Student: The target is the epsilon subunit of the F-type H+-transporting ATPase from Eubacteriales, and the binder is a nanobody.

Target sequence: MKTFPLIISSPDGDLFRGDAGMLILRGTEGDLAIMAGHVPFVTAVVRSNCVVITDTDERKEGVIESGLLTVDADKTTVLTSALTWNK

Starting nanobody: QVQLVESGGGLVQTGGSLRLSCAASGRTSSLYGVGWFRQAPGKEREFVSSIILLGSTPFYANSVKGRFTISRDNAKNTVYLQMNSLKAEDTAVYYCAASNLAIIPIPLPSSYNYWGQGTQVTVSS

The two are predicted to dock like this:
């Protein structure tokens, strides 16, 4: 599985930091899937379900309240007001 | 190059069910997602459902959630759309679409590089 560095952060600290195979969340134009690639991308994140598939094929799901997603050549970053992982 | 062939369309009464199939051939290893769009006469093509192949993660338009289920058979390079509790408003030509993009805005037709010819679904009352 191809992976990319992912950081999800809030003002209170990191909510995820590691390699991921996929990130799912909702941008301003609807649901969005991010996988490994070198495609610059930026969008606002609306309240939505957030799914991370990790480098060990673990599926983490939660609710993200808001944020900013940026994808660059080195990493994917989500800055959020809050993310609550299920379970 | 990828070719997509839909099947399973037809005429069905309200409340009935159909299963659409989308068989993919060619360089299918380049695909990240496969999905379904539909177009009724005089309307724009609209998103129905898609599945991201990594993790077999499904997405649904709000209008079909709970009634439609997308799935895949990896061995056959085939994606299925099980359509239950069909309504007259589901009448449309259904198109299979596939994406080779690493970032997929799921509901946007421009996110999908390959398209099938379409299969007619008609729901009569």
């Amino acid at each position: 599985m191809k992976t990319f560095p992912l950081i999800i952060s809030s003002p209170d600290g990191d909510l995820f930091r590691g390699d991921a195979g996929m990130l799912i969340l909702r941008g301003t134009e609807g649901d969005l899937a991010i996988m490994a690639g070198h495609v610059p991308f930026v969008t606002a994140v609306v309240r939505s379900n957030c799914v991370v598939i990790t480098d060990t094929d673990e599926r983490k799901e939660g609710v993200i309240e808001s944020g900013l997603l940026t994808v660059d050549a080195d990493k994917t970053t989500v800055l959020t007001s809050a993310l609550t992982w299920n379970k | 190059q990828v070719q997509l062939v839909e099947s399973g369309g037809g005429l069905v009464q309200t409340g009935g069910s159909l299963r659409l199939s989308c068989a993919a051939s060619g360089r299918t290893s380049s695909l990240y997602g496969v999905g379904w769009f539909r177009q009724a006469p005089g309307k724009e093509r609209e998103f129905v459902s898609s599945i991201i192949l990594l993790g077999s993660t499904p997405f649904y338009a709000n209008s079909v959630k709970g009634r439609f289920t997308i799935s895949r058979d990896n061995a056959k390079n085939t994606v299925y759309l099980q359509m239950n509790s069909l309504k007259a408003e589901d009448t449309a030509v259904y198109y299979c679409a596939a994406s080779n993009l690493a970032i997929i805005p799921i509901p946007l037709p421009s996110s999908y590089n390959y398209w099938g010819q379409g299969t007619q679904v008609t729901v009569s009352s």

Numbering each chain sequentially, with no antibody scheme, how does the nanobody sit?

Tutor: Its CDR3 runs along a target strand, with A102, I104 and I106 making backbone hydrogen bonds to target M35, A33 and D31. Binder I103 rests in a hydrophobic patch, while CDR2 covers target M22, I24 and their neighbors. All structures and binding effects here are computed and would need confirming by experiment. Each design modifies the best nanobody so far, which we call the template.

Student: Binder I106 lies against target D31. What does I106L do?

Tutor: Predicted binding is weaker, so isoleucine stays. Leucine keeps both the backbone bond and the packing, so the contacts don't explain the loss. Possibly a side chain branched at the beta carbon better supports the extended backbone.

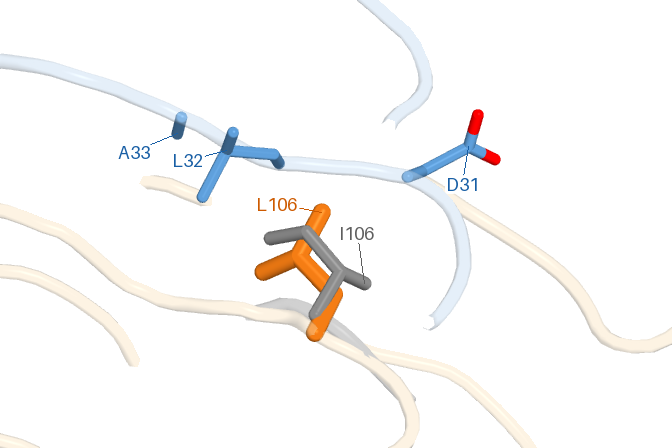
I106L beside target D31, L32 and A33, with the old side chain gray, the new one orange and target residues blue. Each close-up shows one of several predicted models, with close polar atoms joined by dashes; the text goes by what most predictions agree on, which may be fewer bonds.

Student: How about L101I with I103M? L101 only grazes target M35, while I103 contacts target L32, I34, V39, F41 and V71.

Tutor: The modelled interaction gets weaker, and neither change is kept. Of that patch, methionine reaches only I34 and F41. A flexible chain may fill it less snugly, though L101I could also contribute.

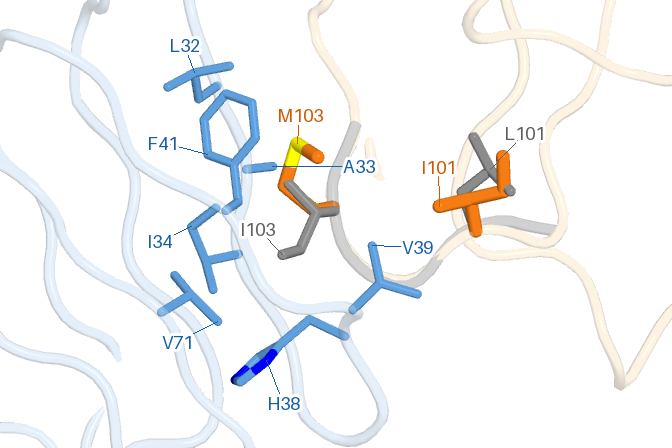
L101I and I103M with target L32, I34, V39, F41 and V71.

Student: Binder I104 bonds to the backbone of target A33 and leans on M35. What happens with I104V?

Tutor: This design is expected to be a weaker binder and is set aside. The backbone bond survives, but the shorter valine loses target M35, a contact that seems to help in this template.

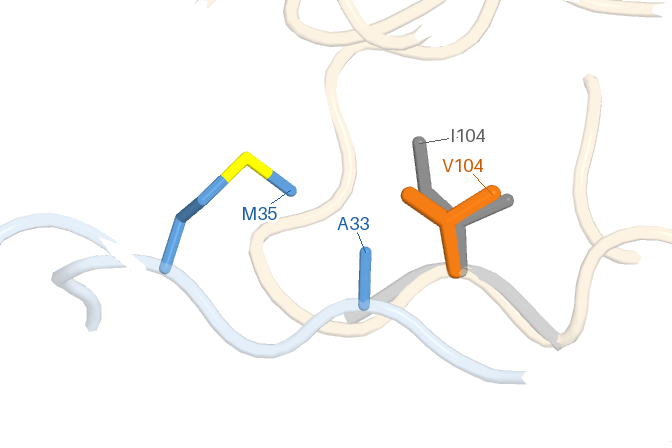
I104V next to target A33 and M35.

Student: And I52Y with T57V? I52 touches target M22, A33 and M35, and T57 touches target I24 and hydrogen-bonds to R59.

Tutor: Predicted binding is much weaker, so the template stands. The nanobody can no longer be placed reliably. Tyrosine may crowd the surface, and valine lacks threonine's hydroxyl, but the effects cannot be separated.

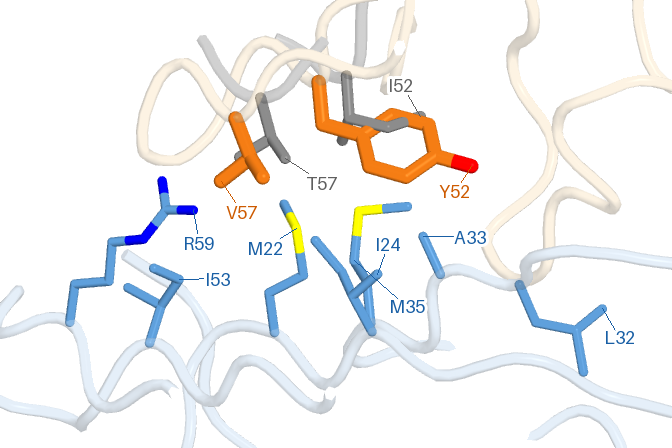
I52Y and T57V among target M22, I24, A33, M35 and R59.

Student: What about A102I with I104W? The old residues pair with the backbone of target M35 and A33, and I104 also rests against that methionine.

Tutor: Together they are predicted to destabilize the complex greatly, and both are dropped. The backbone bonds persist, isoleucine reaches target A36, G37 and V39, and tryptophan covers target A33 and M35. However, binder I52 loses target A33, and binder L54 loses target M1 and G21. The added bulk may push CDR2 aside.

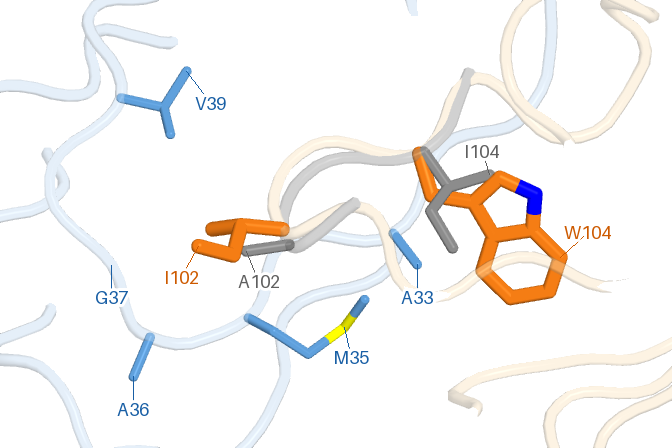
A102I and I104W with target A33, M35, A36, G37 and V39.

Student: Binder V34, in CDR1, has no lasting contact with the target. How does V34M fare?

Tutor: The modelled interaction gets stronger, and this becomes the template. Methionine makes no steady contact either. Elsewhere, binder L54 gains target I53 and binder P105 loses target L32, which hardly explains the gain. Better packing within the nanobody is one possibility.

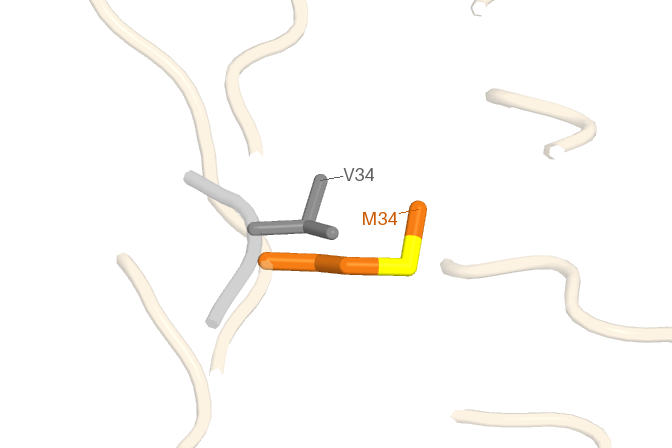
V34M, with no target residue near enough to be drawn.

Student: In this template, I103 sits against target I34, V39 and F41. What does I103W do?

Tutor: It is expected to be a far weaker binder and is discarded. No dependable binding arrangement emerges. The patch is hydrophobic but probably has too little room for an indole ring.

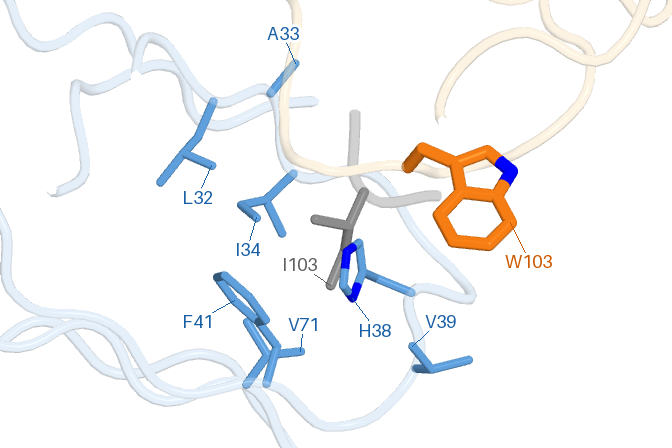
I103W at the patch around target I34, V39 and F41.

Student: The backbone of binder G55 hydrogen-bonds to target R59. What about G55K?

Tutor: That change is predicted to stabilize the complex, so it joins V34M in the template. Lysine forms a salt bridge with target D57, and neighboring binder L54 trades target G21 and I53 for M35. The pairing of opposite charges is the likely benefit.

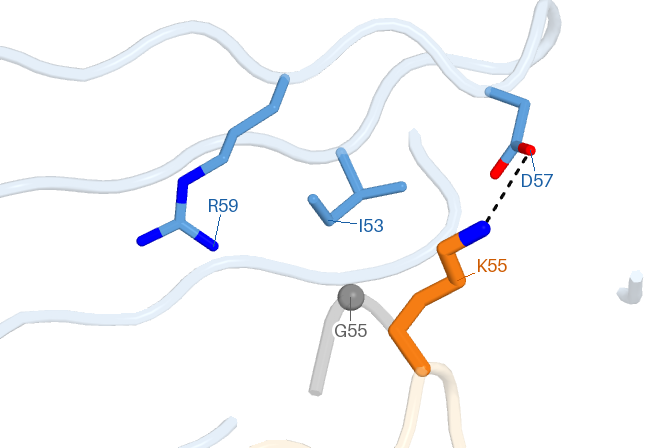
G55K near target I53, D57 and R59.

Student: Binder F59 lies over target I24 and D31. What follows from F59L?

Tutor: The modelled interaction gets much weaker, and phenylalanine stays. The nanobody's position becomes uncertain, so there are no new contacts to trust. Leucine may be a poor substitute for the ring's broad, flat face.

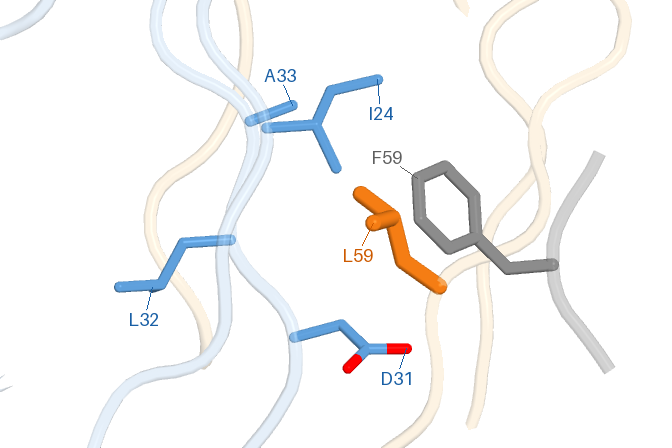
F59L beside target I24, D31, L32 and A33.

Student: Suppose I52Y comes with L54P. Here I52 touches target A33 and M35, and L54 touches target M1, M22 and M35.

Tutor: Predicted binding is far weaker, and neither is adopted. The complex has no well-defined arrangement. Both designs containing I52Y behave this way, which casts suspicion on tyrosine without isolating it. Proline could also distort CDR2.

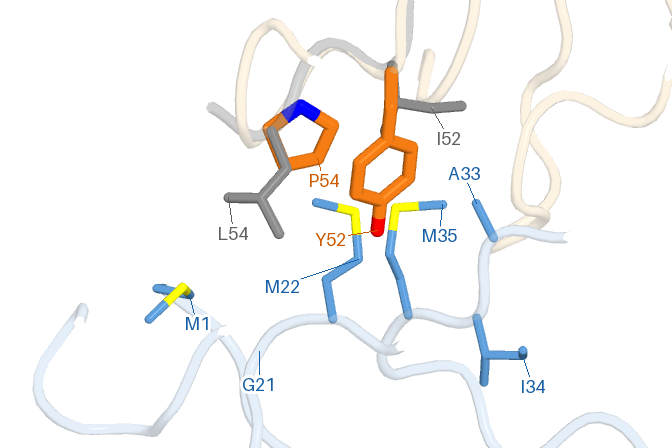
I52Y and L54P, laid onto the earlier design's pose, with target M1, M22, A33 and M35.

Student: What about L101S with I103V? L101 still just brushes target M35, and I103 now contacts target I34, F41 and V71.

Tutor: This design is expected to be a stronger binder, and both changes enter the template. Valine contacts target I34, V39 and F41, serine skims target M35 and V39, and binder A102 settles against target M35 and G37. Smaller side chains may let the loop sit closer, though neither change can take the credit alone.

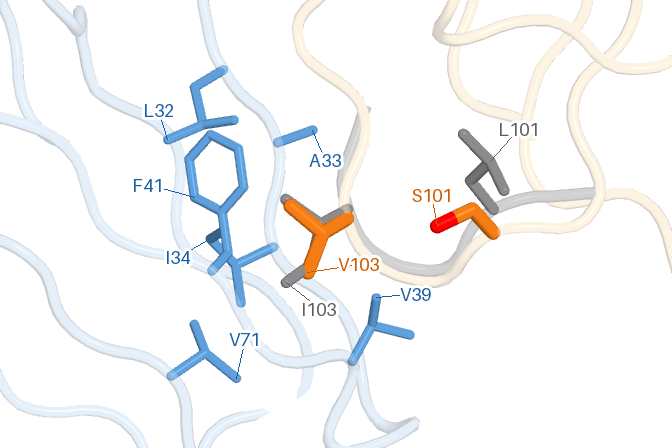
L101S and I103V with target I34, V39, F41 and V71.

Student: So A102 now touches target M35 and G37, besides making its backbone bond. How does A102F do?

Tutor: Predicted binding is weaker, so alanine remains. Phenylalanine keeps the bond and reaches target A36, G37 and V39. But binder Y32 loses its hydrogen bond to the backbone of target A36, and binder V103 loses target V39. The ring seems to gain contacts at its neighbors' expense.

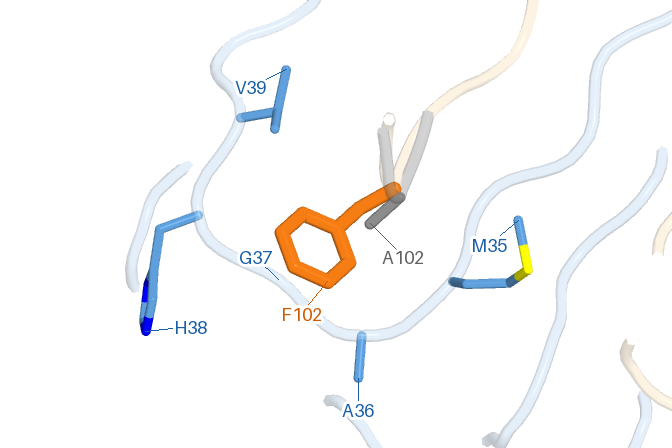
A102F along target M35, A36, G37, H38 and V39.

Student: And A102V at that same spot, together with P107F, where proline rests on target G30?

Tutor: The pair is predicted to destabilize the complex and is not kept. Valine adds target A36 and V39, and phenylalanine adds target D31, yet binder Y32 again loses its hydrogen bond. That fits crowding at position 102, although P107F may share the blame.

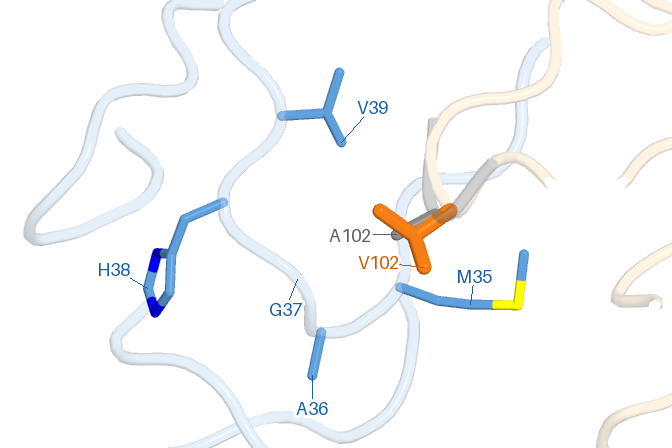
A102V along target M35, A36, G37, H38 and V39.

Student: What if L54I accompanies F59L? L54 contacts target M1 and M22, and F59 contacts target I24 and D31.

Tutor: The modelled interaction gets weaker, leaving the template as it is. Isoleucine touches target M35 in place of M1 and M22, and leucine holds target D31 but loses I24. The lost ring is a plausible cause, given F59L alone. The template has changed since then, so the milder loss doesn't show that L54I helps.

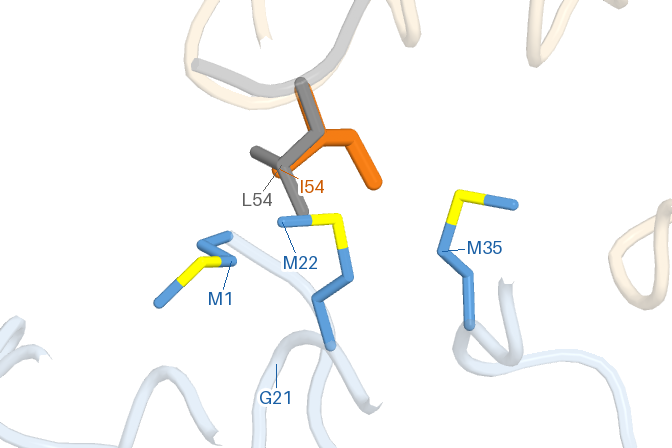
L54I among target M1, G21, M22 and M35.

Student: Binder I106 still lies against target D31 and bonds to its backbone. What does I106T do?

Tutor: Predicted binding is about the same, and the template keeps isoleucine. Threonine retains the backbone pairing and replaces the packing with a hydrogen bond to the backbone of target D31. It is beta-branched, unlike leucine, so shape may matter more here than hydrophobicity.

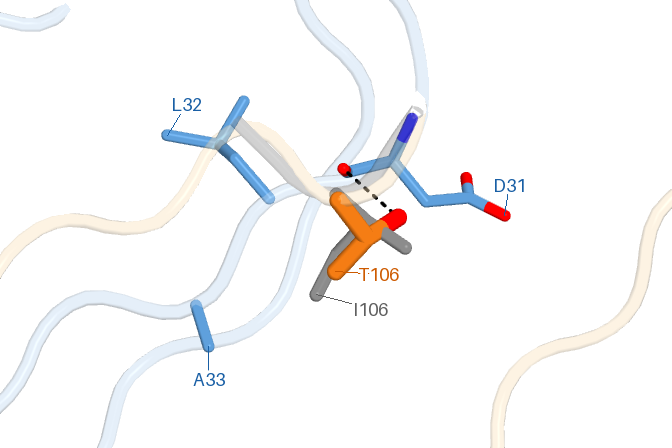
I106T beside target D31, L32 and A33.

Student: How about P105W with I106E? P105 touches target L32 and F41, and I106 sits on target D31.

Tutor: This is expected to be a much weaker binder, so both are dropped. Tryptophan leaves target F41 and spreads over G27, E29, G30, L32 and T43. Glutamate keeps the old contacts but brings a negative charge beside target D31. Repulsion, bulk or both could be responsible.

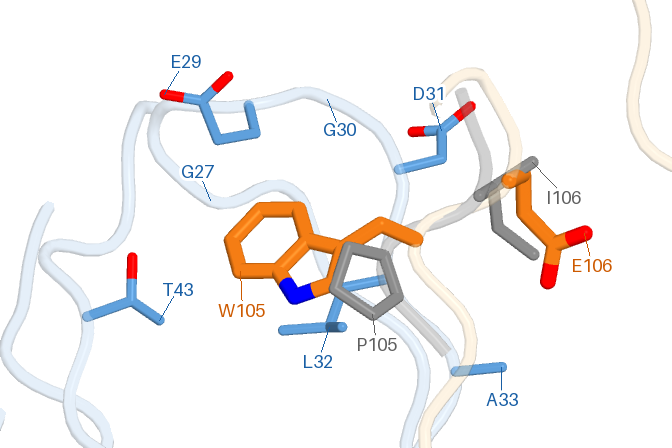
P105W and I106E with target G27, E29, G30, D31, L32 and T43.

Student: Binder T57 now makes only glancing contact with target M22 and I24. What about T57M?

Tutor: The modelled interaction is essentially unchanged, and threonine stays. Methionine does pack against both residues, but the cost of ordering its flexible chain may cancel the benefit.

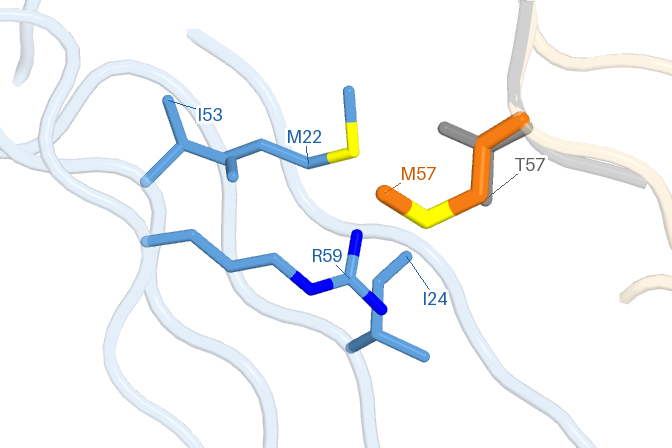
T57M near target M22, I24, I53 and R59.

Student: And P105M with P107N? The first proline contacts target L32 and F41, the second target G30.

Tutor: The pair is predicted to leave the complex about as stable, so the template holds. Methionine keeps the same partners, while asparagine only brushes target E29, G30 and D31. Neither proline ring appears essential.

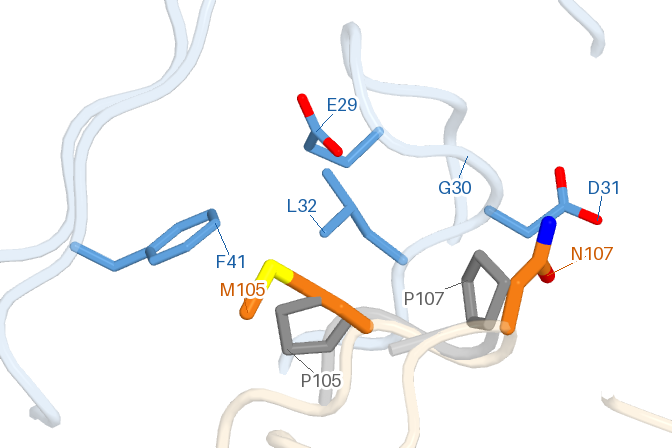
P105M and P107N with target E29, G30, D31, L32 and F41.

Student: What does I104V do in the current template, where I104 still bonds to target A33 and leans on M35?

Tutor: Predicted binding hardly changes, and isoleucine is retained. Valine again keeps the backbone bond and loses target M35, and binder A102 loses target G37. The same change is unfavorable in the starting design, so its cost apparently depends on the surrounding residues.

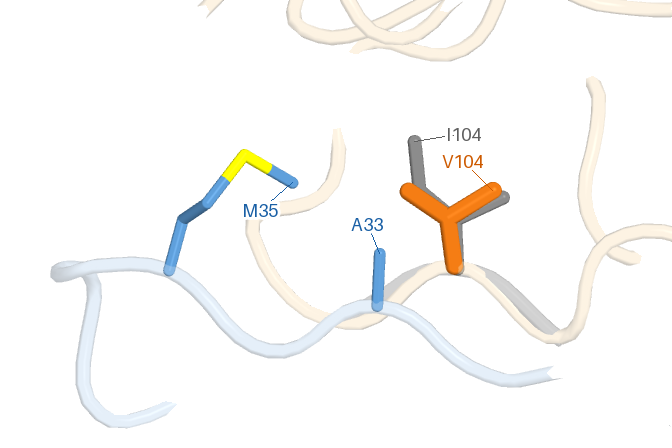
I104V next to target A33 and M35.

Student: Which design comes out best overall?

Tutor: The one carrying V34M, G55K, L101S and I103V. It is expected to be a much stronger binder than the start, and its interface is predicted with confidence.

Its sequence: QVQLVESGGGLVQTGGSLRLSCAASGRTSSLYGMGWFRQAPGKEREFVSSIILLKSTPFYANSVKGRFTISRDNAKNTVYLQMNSLKAEDTAVYYCAASNSAVIPIPLPSSYNYWGQGTQVTVSS

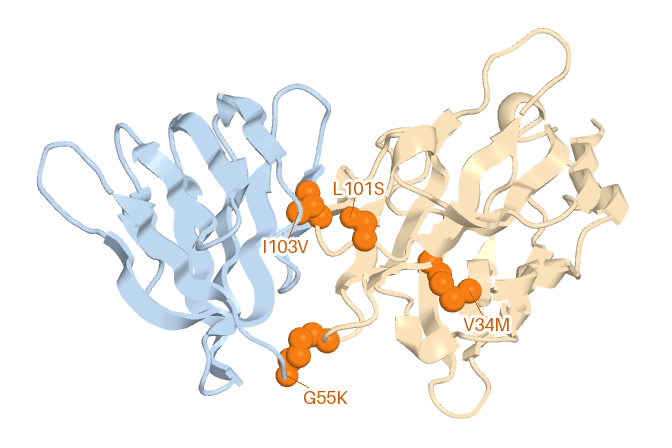
The final complex, with the target pale blue, the binder pale orange and the side chains that differ from the start as orange spheres.

Student: So what does this target want from a binder?

Tutor: The predictions favor a CDR3 whose positions 102, 104 and 106 pair with the backbone of target M35, A33 and D31. Its side chains do best when compact: alanine at 102, and valine at 103 against target I34, V39 and F41, accompanied by serine at 101. Beta-branched residues suit 104 and 106, and proline or methionine at 105 covers target L32 and F41.

In CDR2, they favor I52 and L54 against the target's methionines, a lysine at 55 for target D57, and phenylalanine at 59 over target I24 and D31. In CDR1, they favor methionine at 34 and preserving the hydrogen bond from Y32 to target A36.

They argue against tryptophan at 103, phenylalanine at 102, and leucine at 59 or 106. Tyrosine at 52, proline at 54, tryptophan at 104 or 105, and glutamate at 106 also look risky, though that evidence comes only from paired changes. On this surface, extra contacts from larger side chains often fail to improve predicted binding.